A histidine sits on a strand of the target, between a loop bearing a phenylalanine and a proline and another bearing a pair of aspartates. This is the site our nanobody faces, on a DUF4365 domain-containing protein from Streptosporangiales. Every structure and every effect on binding described here is computed, and none is measured.

The target sequence: MTRWKNANPTNLGAAAAAEFALSGYQVFRPLVDDRGVDLLIDRGDGQHLLVQVKSSRLNYVFMRKKVFPLDDFRALALLVYPPDSEQPELFVIPAAAWRTPAPPLVSRDYDKPGLKSPPEWGVNFSRTWRSQLAPWRMKPGDLLPTAFESTSPS

The starting nanobody: EVQLVESGGGLVQPGGSLRLSCTTSTSLLRAILVGWYRQAPGKQRELVASILSDGTEFYADSMKGRFTISRDNARNTVFLEMNNLTTEDTAVYYCNAGILVGEYGVESYWGQGTQVTVSS

Backbone model:
């Protein structure tokens, strides 16, 4: 079972694209890469999935809220690199999951006086919370993680 | 209920051009994305191009440089301009739109399709 893998961080979108393609999805990159959407995938029923790709060797990633609306067409593809591994783990988290954020998912508005950081949706996958990502793990050959399907409104 | 109507298909010689139109019965501003699919006889349906509400365009690799997707919000219409057509482009072309419903929901709608035939 051969999988195309991204050992170089500069090819993060390609690594996620390869996983989706091996699972039978049609995968597209934007013509002009100047927006918050890194990939478009087709789920086979005409419902496109708009995907933002993030990676980290640390324990937190985020998206600005204004470029990651919580509609049913969006997801985060999160590539997490275990220590001393070039092989990342891929998690696919539907945007809908942030409608009721609970660890490992984070909502920060930075609305104290004097703070100017843009509002963000985040994922905290520190040691305390890392195992809570498991339901969103995309394993080789899977179409979508089971938890992804259970958190999508029907 | 949202309706999509495709038009502009027909018979064209190799090397020719066609412009397909997809008109929605609702404001195109409600469409998070609109995509053109095609299905040739005996083949799987494939996505050809998509355009997002913010104007971001996506193309299948084999269509880049030959096909152009665009939108006219005033006319509630999305276009697919197809140039330098070959017999491999012969297919029924379908429009699909993902329409926002309420705050978060998205519903997908299909047109009935328009035939494109490239033949000498």
């Amino acid at each position: 079972m051969t999988r195309w893998k991204n050992a170089n961080p500069t090819n993060l979108g390609a690594a996620a694209a390869a996983e989706f393609a091996l699972s039978g999805y049609q995968v597209f990159r934007p013509l002009v890469d100047d927006r918050g959407v890194d990939l478009l995938i087709d789920r086979g029923d005409g419902q496109h999935l708009l995907v933002q790709v993030k990676s980290s060797r640390l324990n937190y990633v985020f998206m600005r809220k204004k470029v990651f609306p919580l509609d049913d067409f969006r997801a985060l593809a999160l590539l997490v690199y275990p220590p001393d591994s070039e092989q990342p783990e891929l998690f696919v988290i539907p945007a809908a999951a942030w409608r009721t954020p609970a660890p490992p998912l984070v909502s920060r508005d930075y609305d104290k006086p004097g703070l100017k950081s843009p509002p963000e949706w985040g994922v905290n996958f520190s040691r305390t919370w890392r195992s809570q990502l498991a339901p969103w793990r995309m394993k080789p050959g899977d179409l979508l993680p089971t938890a992804f399907e259970s958190t999508s409104p029907s | 209920e949202v309706q999509l109507v495709e038009s502009g298909g027909g018979l064209v010689q190799p090397g020719g051009s066609l412009r397909l139109s997809c008109t929605t019965s609702t404001s195109l501003l409600r469409a998070i994305l609109v995509g053109w699919y095609r299905q040739a006889p005996g083949k799987q349906r494939e996505l050809v191009a998509s355009i997002l509400s913010d104007g971001t365009e996506f193309y299948a690799d084999s269509m880049k440089g030959r096909f152009t997707i665009s939108r006219d919000n005033a006319r509630n219409t999305v276009f697919l301009e197809m140039n330098n057509l070959t017999t491999e482009d012969t297919a029924v072309y379908y429009c699909n739109a993902g329409i926002l419903v309420g705050e978060y929901g998205v519903e997908s709608y299909w047109g009935q399709g328009t035939q494109v035939t490239v033949s000498s």

Numbering is sequential along each chain, with no antibody scheme. At the outset, the binder's CDR1 lies against that histidine, the target's His48, as well as Asp71 and Phe73. CDR2 covers the target's loop from Phe28 to Leu31, CDR3 reaches Leu70, Asp72, Phe73 and Arg99, and framework residues add further contacts. Each step mutates the binder and is compared with the parent sequence, the best design so far.

With Phe58→Trp, is binding to the target tightened or loosened? Greatly loosened, by the look of the prediction. In the parent, this CDR2 phenylalanine rests against the target's Phe28, Arg29, Pro30, Val37 and Leu40, a largely nonpolar patch. With tryptophan, the binder finds no reliable placement. The larger ring probably cannot sit in the same space, and Phe58 stays.

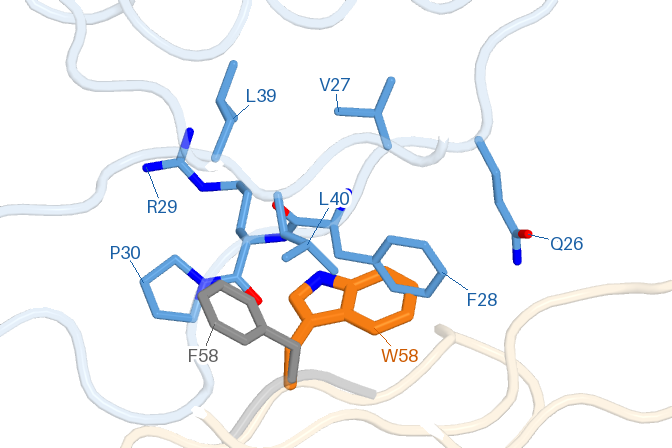
Phe58→Trp laid onto the parent's pose near the target's Phe28, Pro30 and Leu40, with the old side chain gray, the new one orange and target residues blue. Only one of the repeated predictions is pictured each time, with dashes for its possible hydrogen bonds; a bond that most other predictions lack is treated as absent in the text.

In what direction, if any, would Ser53→Asp + Glu103→Arg move binding? Upward, according to the model. Neither original residue has a lasting contact with the target. Asp53, in CDR2, now grazes the target's Arg74, while Arg103, in CDR3, still has no steady partner. The binder's Leu52 also gains contact with the target's Val37. An acid near an arginine makes chemical sense, but the mutations arrive together and neither can claim the credit. Both enter the parent sequence.

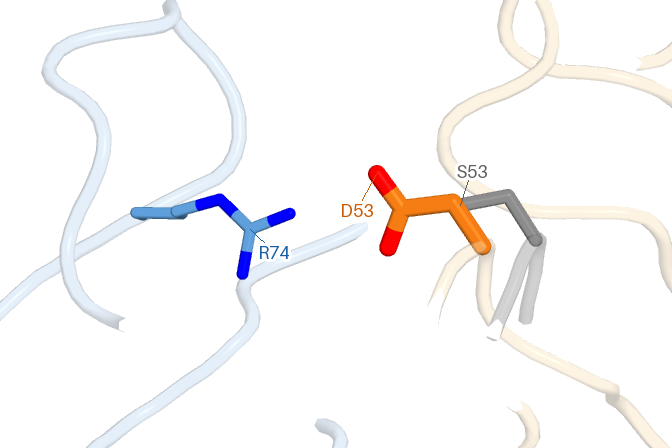
Ser53→Asp beside the target's Arg74.

Can you tell whether Leu33→Ser + Asn96→Lys damages the interface? Yes, predicted binding suffers badly. Leu33 in CDR1 leans on the target's His48, and Asn96 at the base of CDR3 brushes Gly46 and His48. The variant has no convincing pose. Serine would take nonpolar cover away from the histidine, and lysine would bring a long, charged chain next to it. Either could be responsible, and both are dropped.

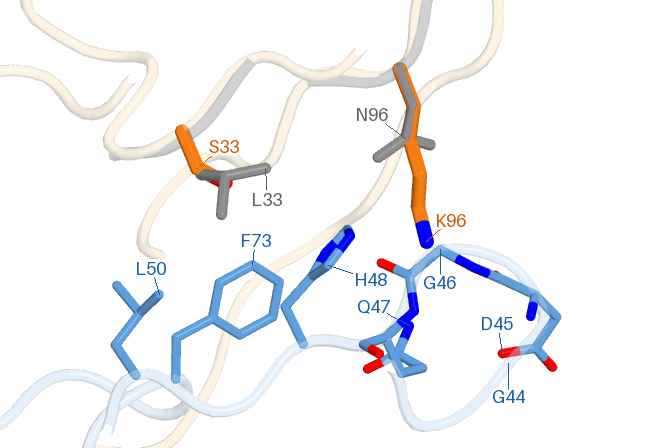
Leu33→Ser + Asn96→Lys laid onto the parent's pose near the target's Gly46 and His48.

What's the effect of Thr56→Lys + Glu57→Tyr on binding? Negative, and strongly so in the prediction. In the parent's CDR2, Thr56 skims the target's Pro30 and Arg35, and Glu57 forms a hydrogen bond with the target's Leu31, backbone to backbone. The variant cannot be placed with confidence. Lysine might be repelled by Arg35, or tyrosine might disturb the backbone pairing, but this step cannot separate the two. The parent stands.

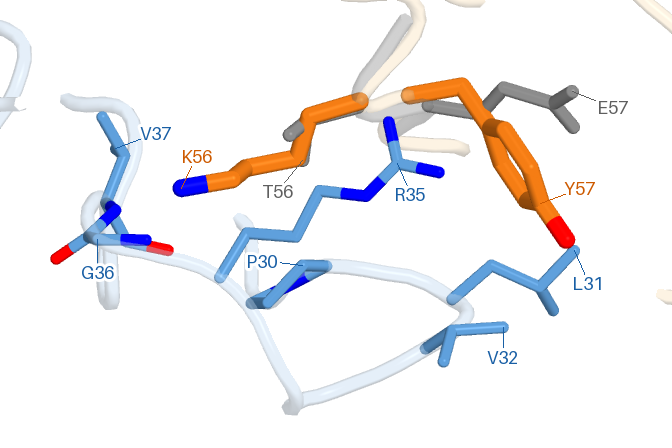
Thr56→Lys + Glu57→Tyr laid onto the parent's pose near the target's Pro30, Leu31 and Arg35.

Should Asp54→Ser be avoided? Not necessarily, since it is predicted to be about neutral. Asp54 in CDR2 hydrogen-bonds through its backbone to the target's Arg35. Serine gives that up and only grazes the target's Asp34, but the binder's Thr56 now rests on Asp34 and hydrogen-bonds to it. One polar contact seems to replace another. With no clear gain, Asp54 is kept.

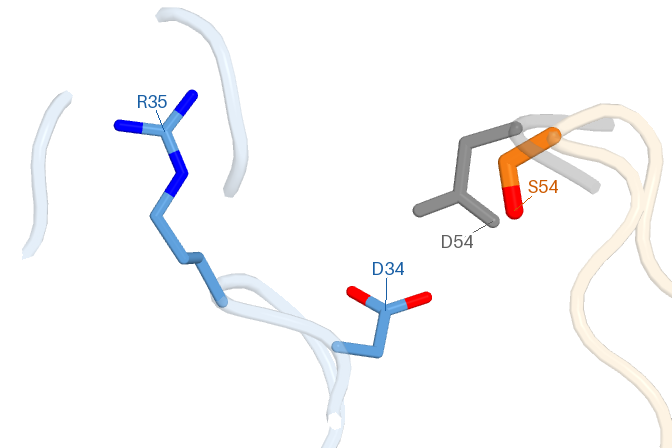
Asp54→Ser near the target's Asp34 and Arg35.

Does Gly105→Leu improve binding, or is it a liability? It's a serious liability in the model. Gly105 in CDR3 makes only a glancing contact with the target's Asp72, and with leucine no dependable pose emerges. A branched, greasy side chain may be a poor neighbor for that carboxylate, though so slight a contact hardly explains so large a loss. The parent is unchanged.

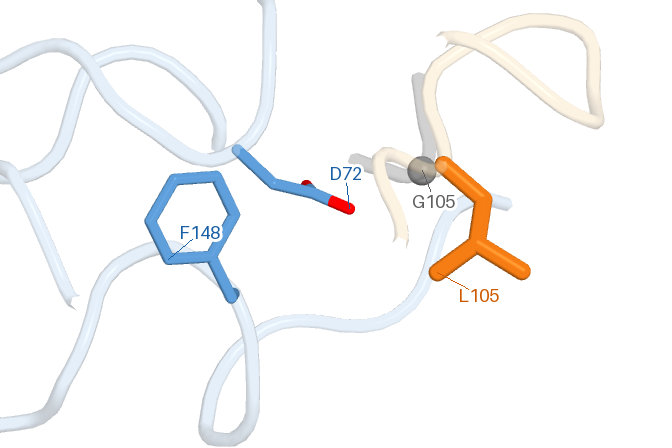
Gly105→Leu with the target's Asp72 and Phe148.

With Asn96→Asp, is binding tightened or loosened? Sharply loosened, as computed. The binder's asparagine lightly touches the target's Gly46 and His48, and the aspartate variant has no settled pose. The two side chains are almost the same shape, so the likely trouble is the added charge or the loss of the amide's hydrogen-bond donor. Even a lightly touching residue can be hard to replace, and Asn96 remains.

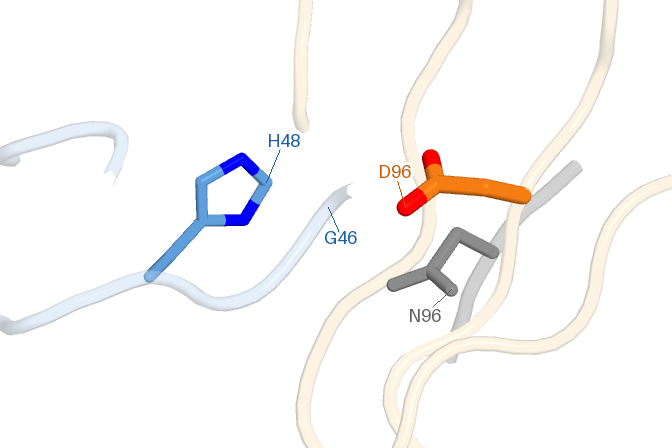
Asn96→Asp beside the target's Gly46 and His48.

Which way, if any, would Phe58→Tyr move binding? Steeply downward, the model says. The binder's Phe58 is nestled against the target's Phe28, Arg29, Pro30 and Leu40, and adding just a hydroxyl leaves the complex without a trustworthy pose. Presumably the patch offers that group neither room nor a hydrogen-bond partner. We keep the phenylalanine.

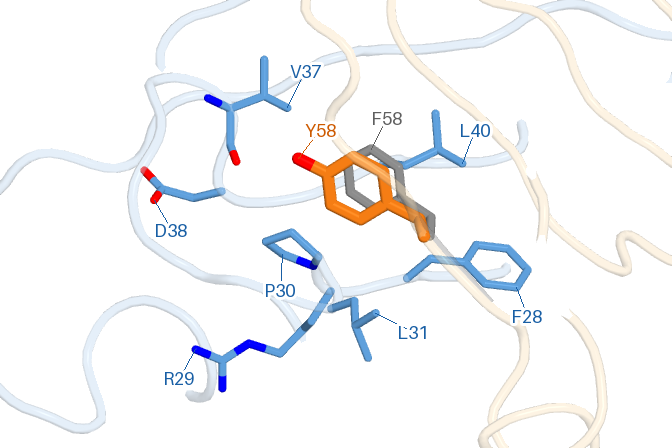
Phe58→Tyr laid onto the parent's pose near the target's Phe28, Pro30 and Leu40.

Would you say that Gly105→Arg damages the interface? No, it is predicted to benefit binding. Like the glycine, the arginine only brushes the target's Asp72. The gains appear nearby in CDR3, where Val106 adds a backbone hydrogen bond to Asp72 and Ser108 settles against the target's Gly46. Since arginine helps where leucine hurts, size alone cannot be the issue. A positive charge may suit this acidic loop, although no salt bridge to it appears. Arg105 joins the parent sequence.

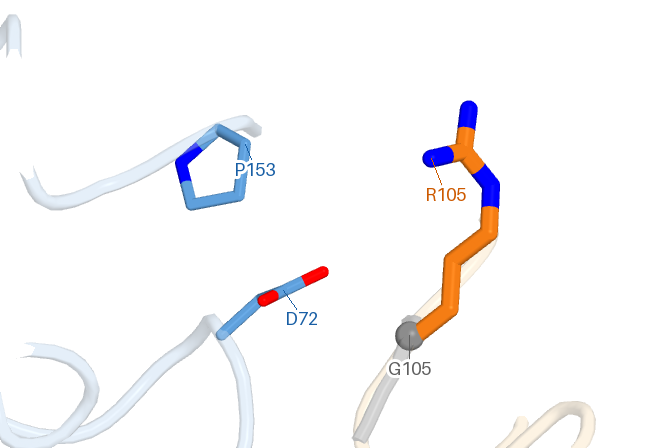
Gly105→Arg with the target's Asp72 and Pro153.

What does Tyr104→His + Arg105→Gly do to binding? Harms it, and by a wide margin in the prediction. The binder's Tyr104 lies against the target's Leu70 and Arg99 and pairs its backbone with Asp72. Histidine keeps the pairing and the Arg99 contact, but trades packing on Leu70 for a hydrogen bond to its backbone. Gly105 grazes the target's Asp72 and Phe73.

Some packing is gained on the target's Phe73 and Val37, but the binder's Val106 loses its hold on Asp71 and its hydrogen bond to Asp72. Also gone is the salt bridge that the parent's Asp53 now makes with the target's Arg74. Undoing a helpful mutation probably accounts for part of the loss, so histidine's share is uncertain. Neither is adopted.

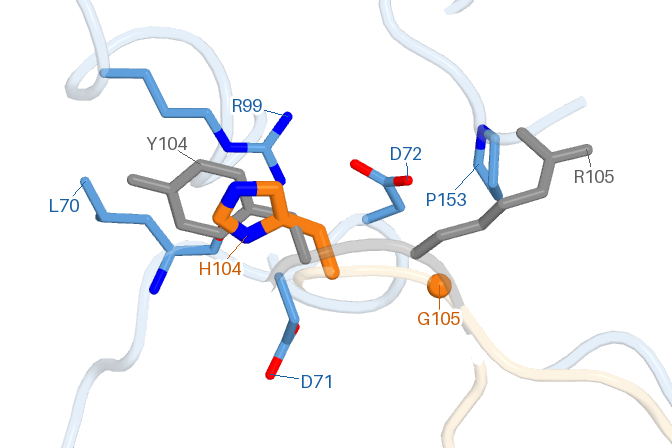
Tyr104→His + Arg105→Gly with the target's Leu70, Asp72 and Arg99.

Should Phe58→Trp be avoided in the current parent? Not necessarily, as predicted binding is about the same. The pose, however, is different. Where the binder's Phe58 meets the target's Phe28, Arg29, Pro30 and Leu40, Trp58 lies on the target's Ala102 and Pro103. This result therefore gives no sign that the original patch accepts tryptophan, and Phe58 is retained.

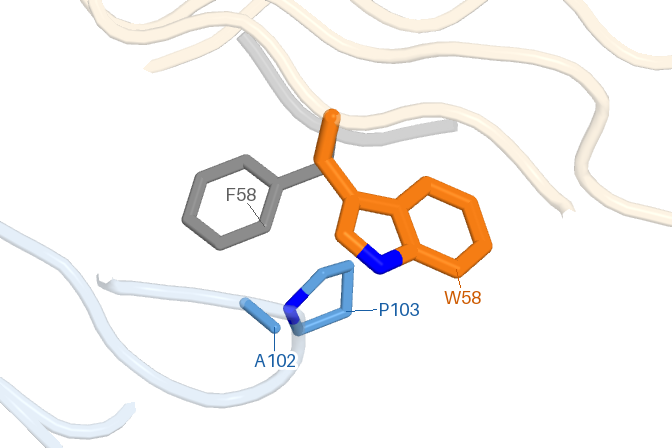
Phe58→Trp near the target's Ala102 and Pro103, with the old binder laid onto the new pose.

Is Tyr104→Thr an improvement or a liability? A major liability, by the computation. Threonine preserves the backbone pairing with the target's Asp72 and still meets Arg99, but it touches Asp71 in place of Leu70. The binder's Ile32 gains the target's Phe73, while Val106 again loses its Asp71 contact and Asp72 hydrogen bond, and the Asp53 salt bridge disappears. This single mutation suggests that backbone pairing is not enough, and that the large ring spanning Leu70 and Arg99 helps seat the binder. Tyr104 stays.

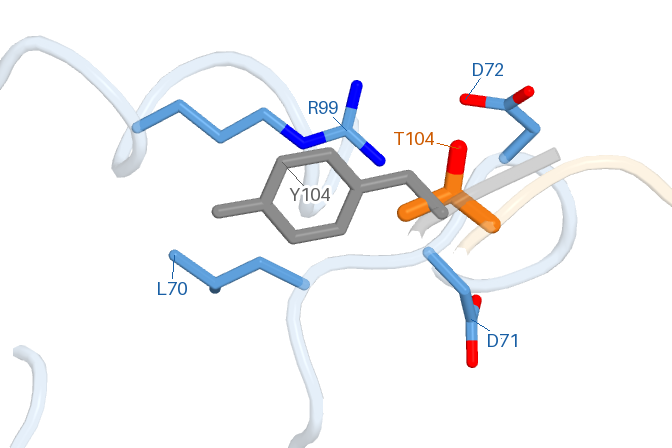
Tyr104→Thr among the target's Leu70, Asp71, Asp72 and Arg99.

With Leu52→Tyr + Asp53→Tyr, is binding tightened or loosened? Much loosened, to judge by the model. In the parent's CDR2, Leu52 fits against the target's Val37 and Leu50, and Asp53 pairs its charge with Arg74. The double tyrosine variant yields no credible pose. It may crowd a nonpolar contact while removing the charge needed for the salt bridge, but we cannot apportion the blame. Both mutations are set aside.

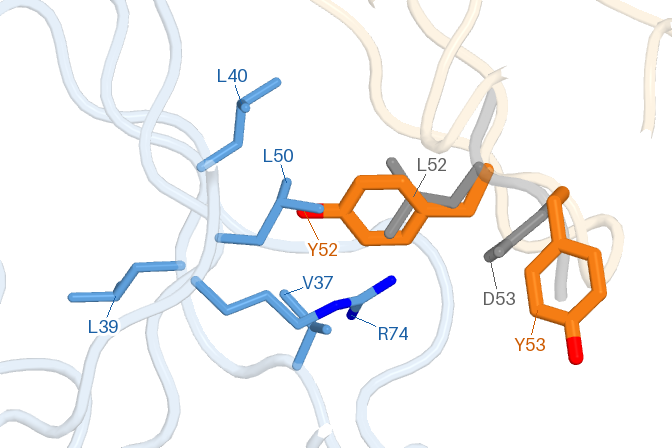
Leu52→Tyr + Asp53→Tyr laid onto the parent's pose near the target's Val37, Leu50 and Arg74.

In what direction would Tyr104→Leu + Arg105→Gln move binding, if at all? Far downward, in the prediction. The parent's Tyr104 engages the target's Leu70, Asp72 and Arg99, with Arg105 just reaching Asp72, whereas the variant's placement is unresolved. Losing both an aromatic ring and a positive charge plausibly unseats CDR3, though the separate effects are unknown. The parent holds.

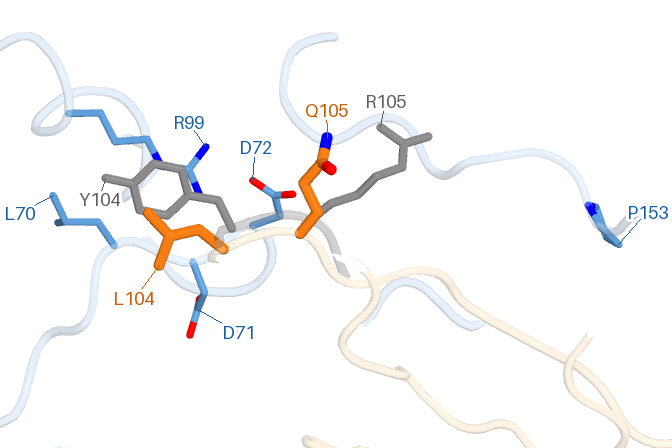
Tyr104→Leu + Arg105→Gln with the target's Leu70, Asp72 and Arg99.

Can you tell whether Leu33→Met damages the interface? Yes, modelled binding suffers heavily. Methionine keeps leucine's contact with the target's His48 and also reaches Leu40, while the binder's Tyr37 gains contacts with the target's Asp42 and Gly44, including a hydrogen bond to Asp42. But the binder's Asp53 loses its salt bridge to Arg74, and Ser108 loses both its packing and its hydrogen bond at the target's Gly46. The longer side chain may shift the binder, buying new contacts at the cost of better ones. Leu33 is kept.

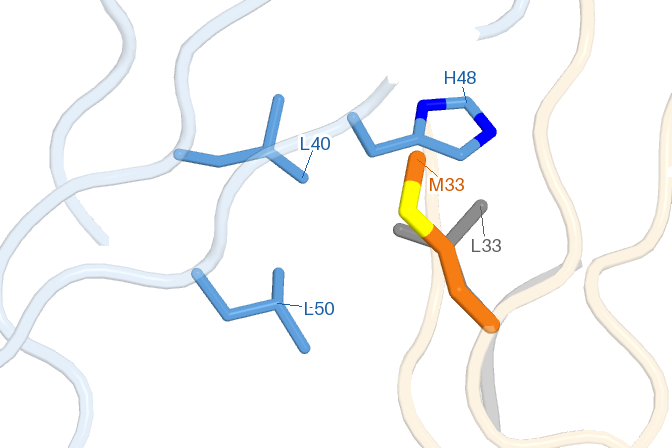
Leu33→Met near the target's Leu40, His48 and Leu50.

The best design overall carries Ser53→Asp + Glu103→Arg + Gly105→Arg. It is predicted to bind far better than the starting nanobody, with a confidently modelled interface.

Its sequence: EVQLVESGGGLVQPGGSLRLSCTTSTSLLRAILVGWYRQAPGKQRELVASILDDGTEFYADSMKGRFTISRDNARNTVFLEMNNLTTEDTAVYYCNAGILVGRYRVESYWGQGTQVTVSS

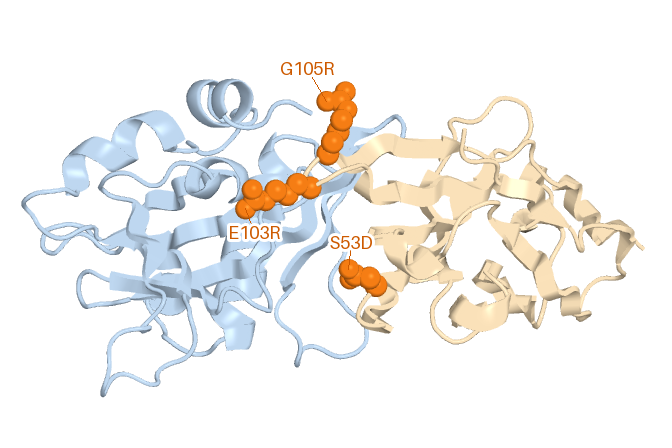
The whole final complex, with the target pale blue, the binder pale orange and the side chains that differ from the start as orange spheres.

What, then, does this target want from a binder? In CDR2, the predictions favor a plain phenylalanine at 58 for the target's Phe28, Arg29, Pro30 and Leu40. The best design also sets Leu52 against the target's Val37 and Leu50, Asp53 opposite Arg74, and the backbone of Glu57 alongside Leu31, although these binder positions were changed only in pairs. Position 54 accepts either aspartate or serine.

Around the target's His48, the predictions favor leucine at binder position 33 and a neutral asparagine at 96. In CDR3, they favor tyrosine at 104, spanning the target's Leu70 and Arg99, and arginine at 105, which seems to help Val106 engage Asp72 and Ser108 engage Gly46. Arg103 is carried along without evidence of a contribution of its own.

The predictions argue against larger or more polar rings at 58, methionine at 33, a charge at 96, giving up the tyrosine at 104, and leucine at 105. New contacts count for little in these models when they come at the cost of the binder's grip on the target's Arg74, Asp72 or Gly46.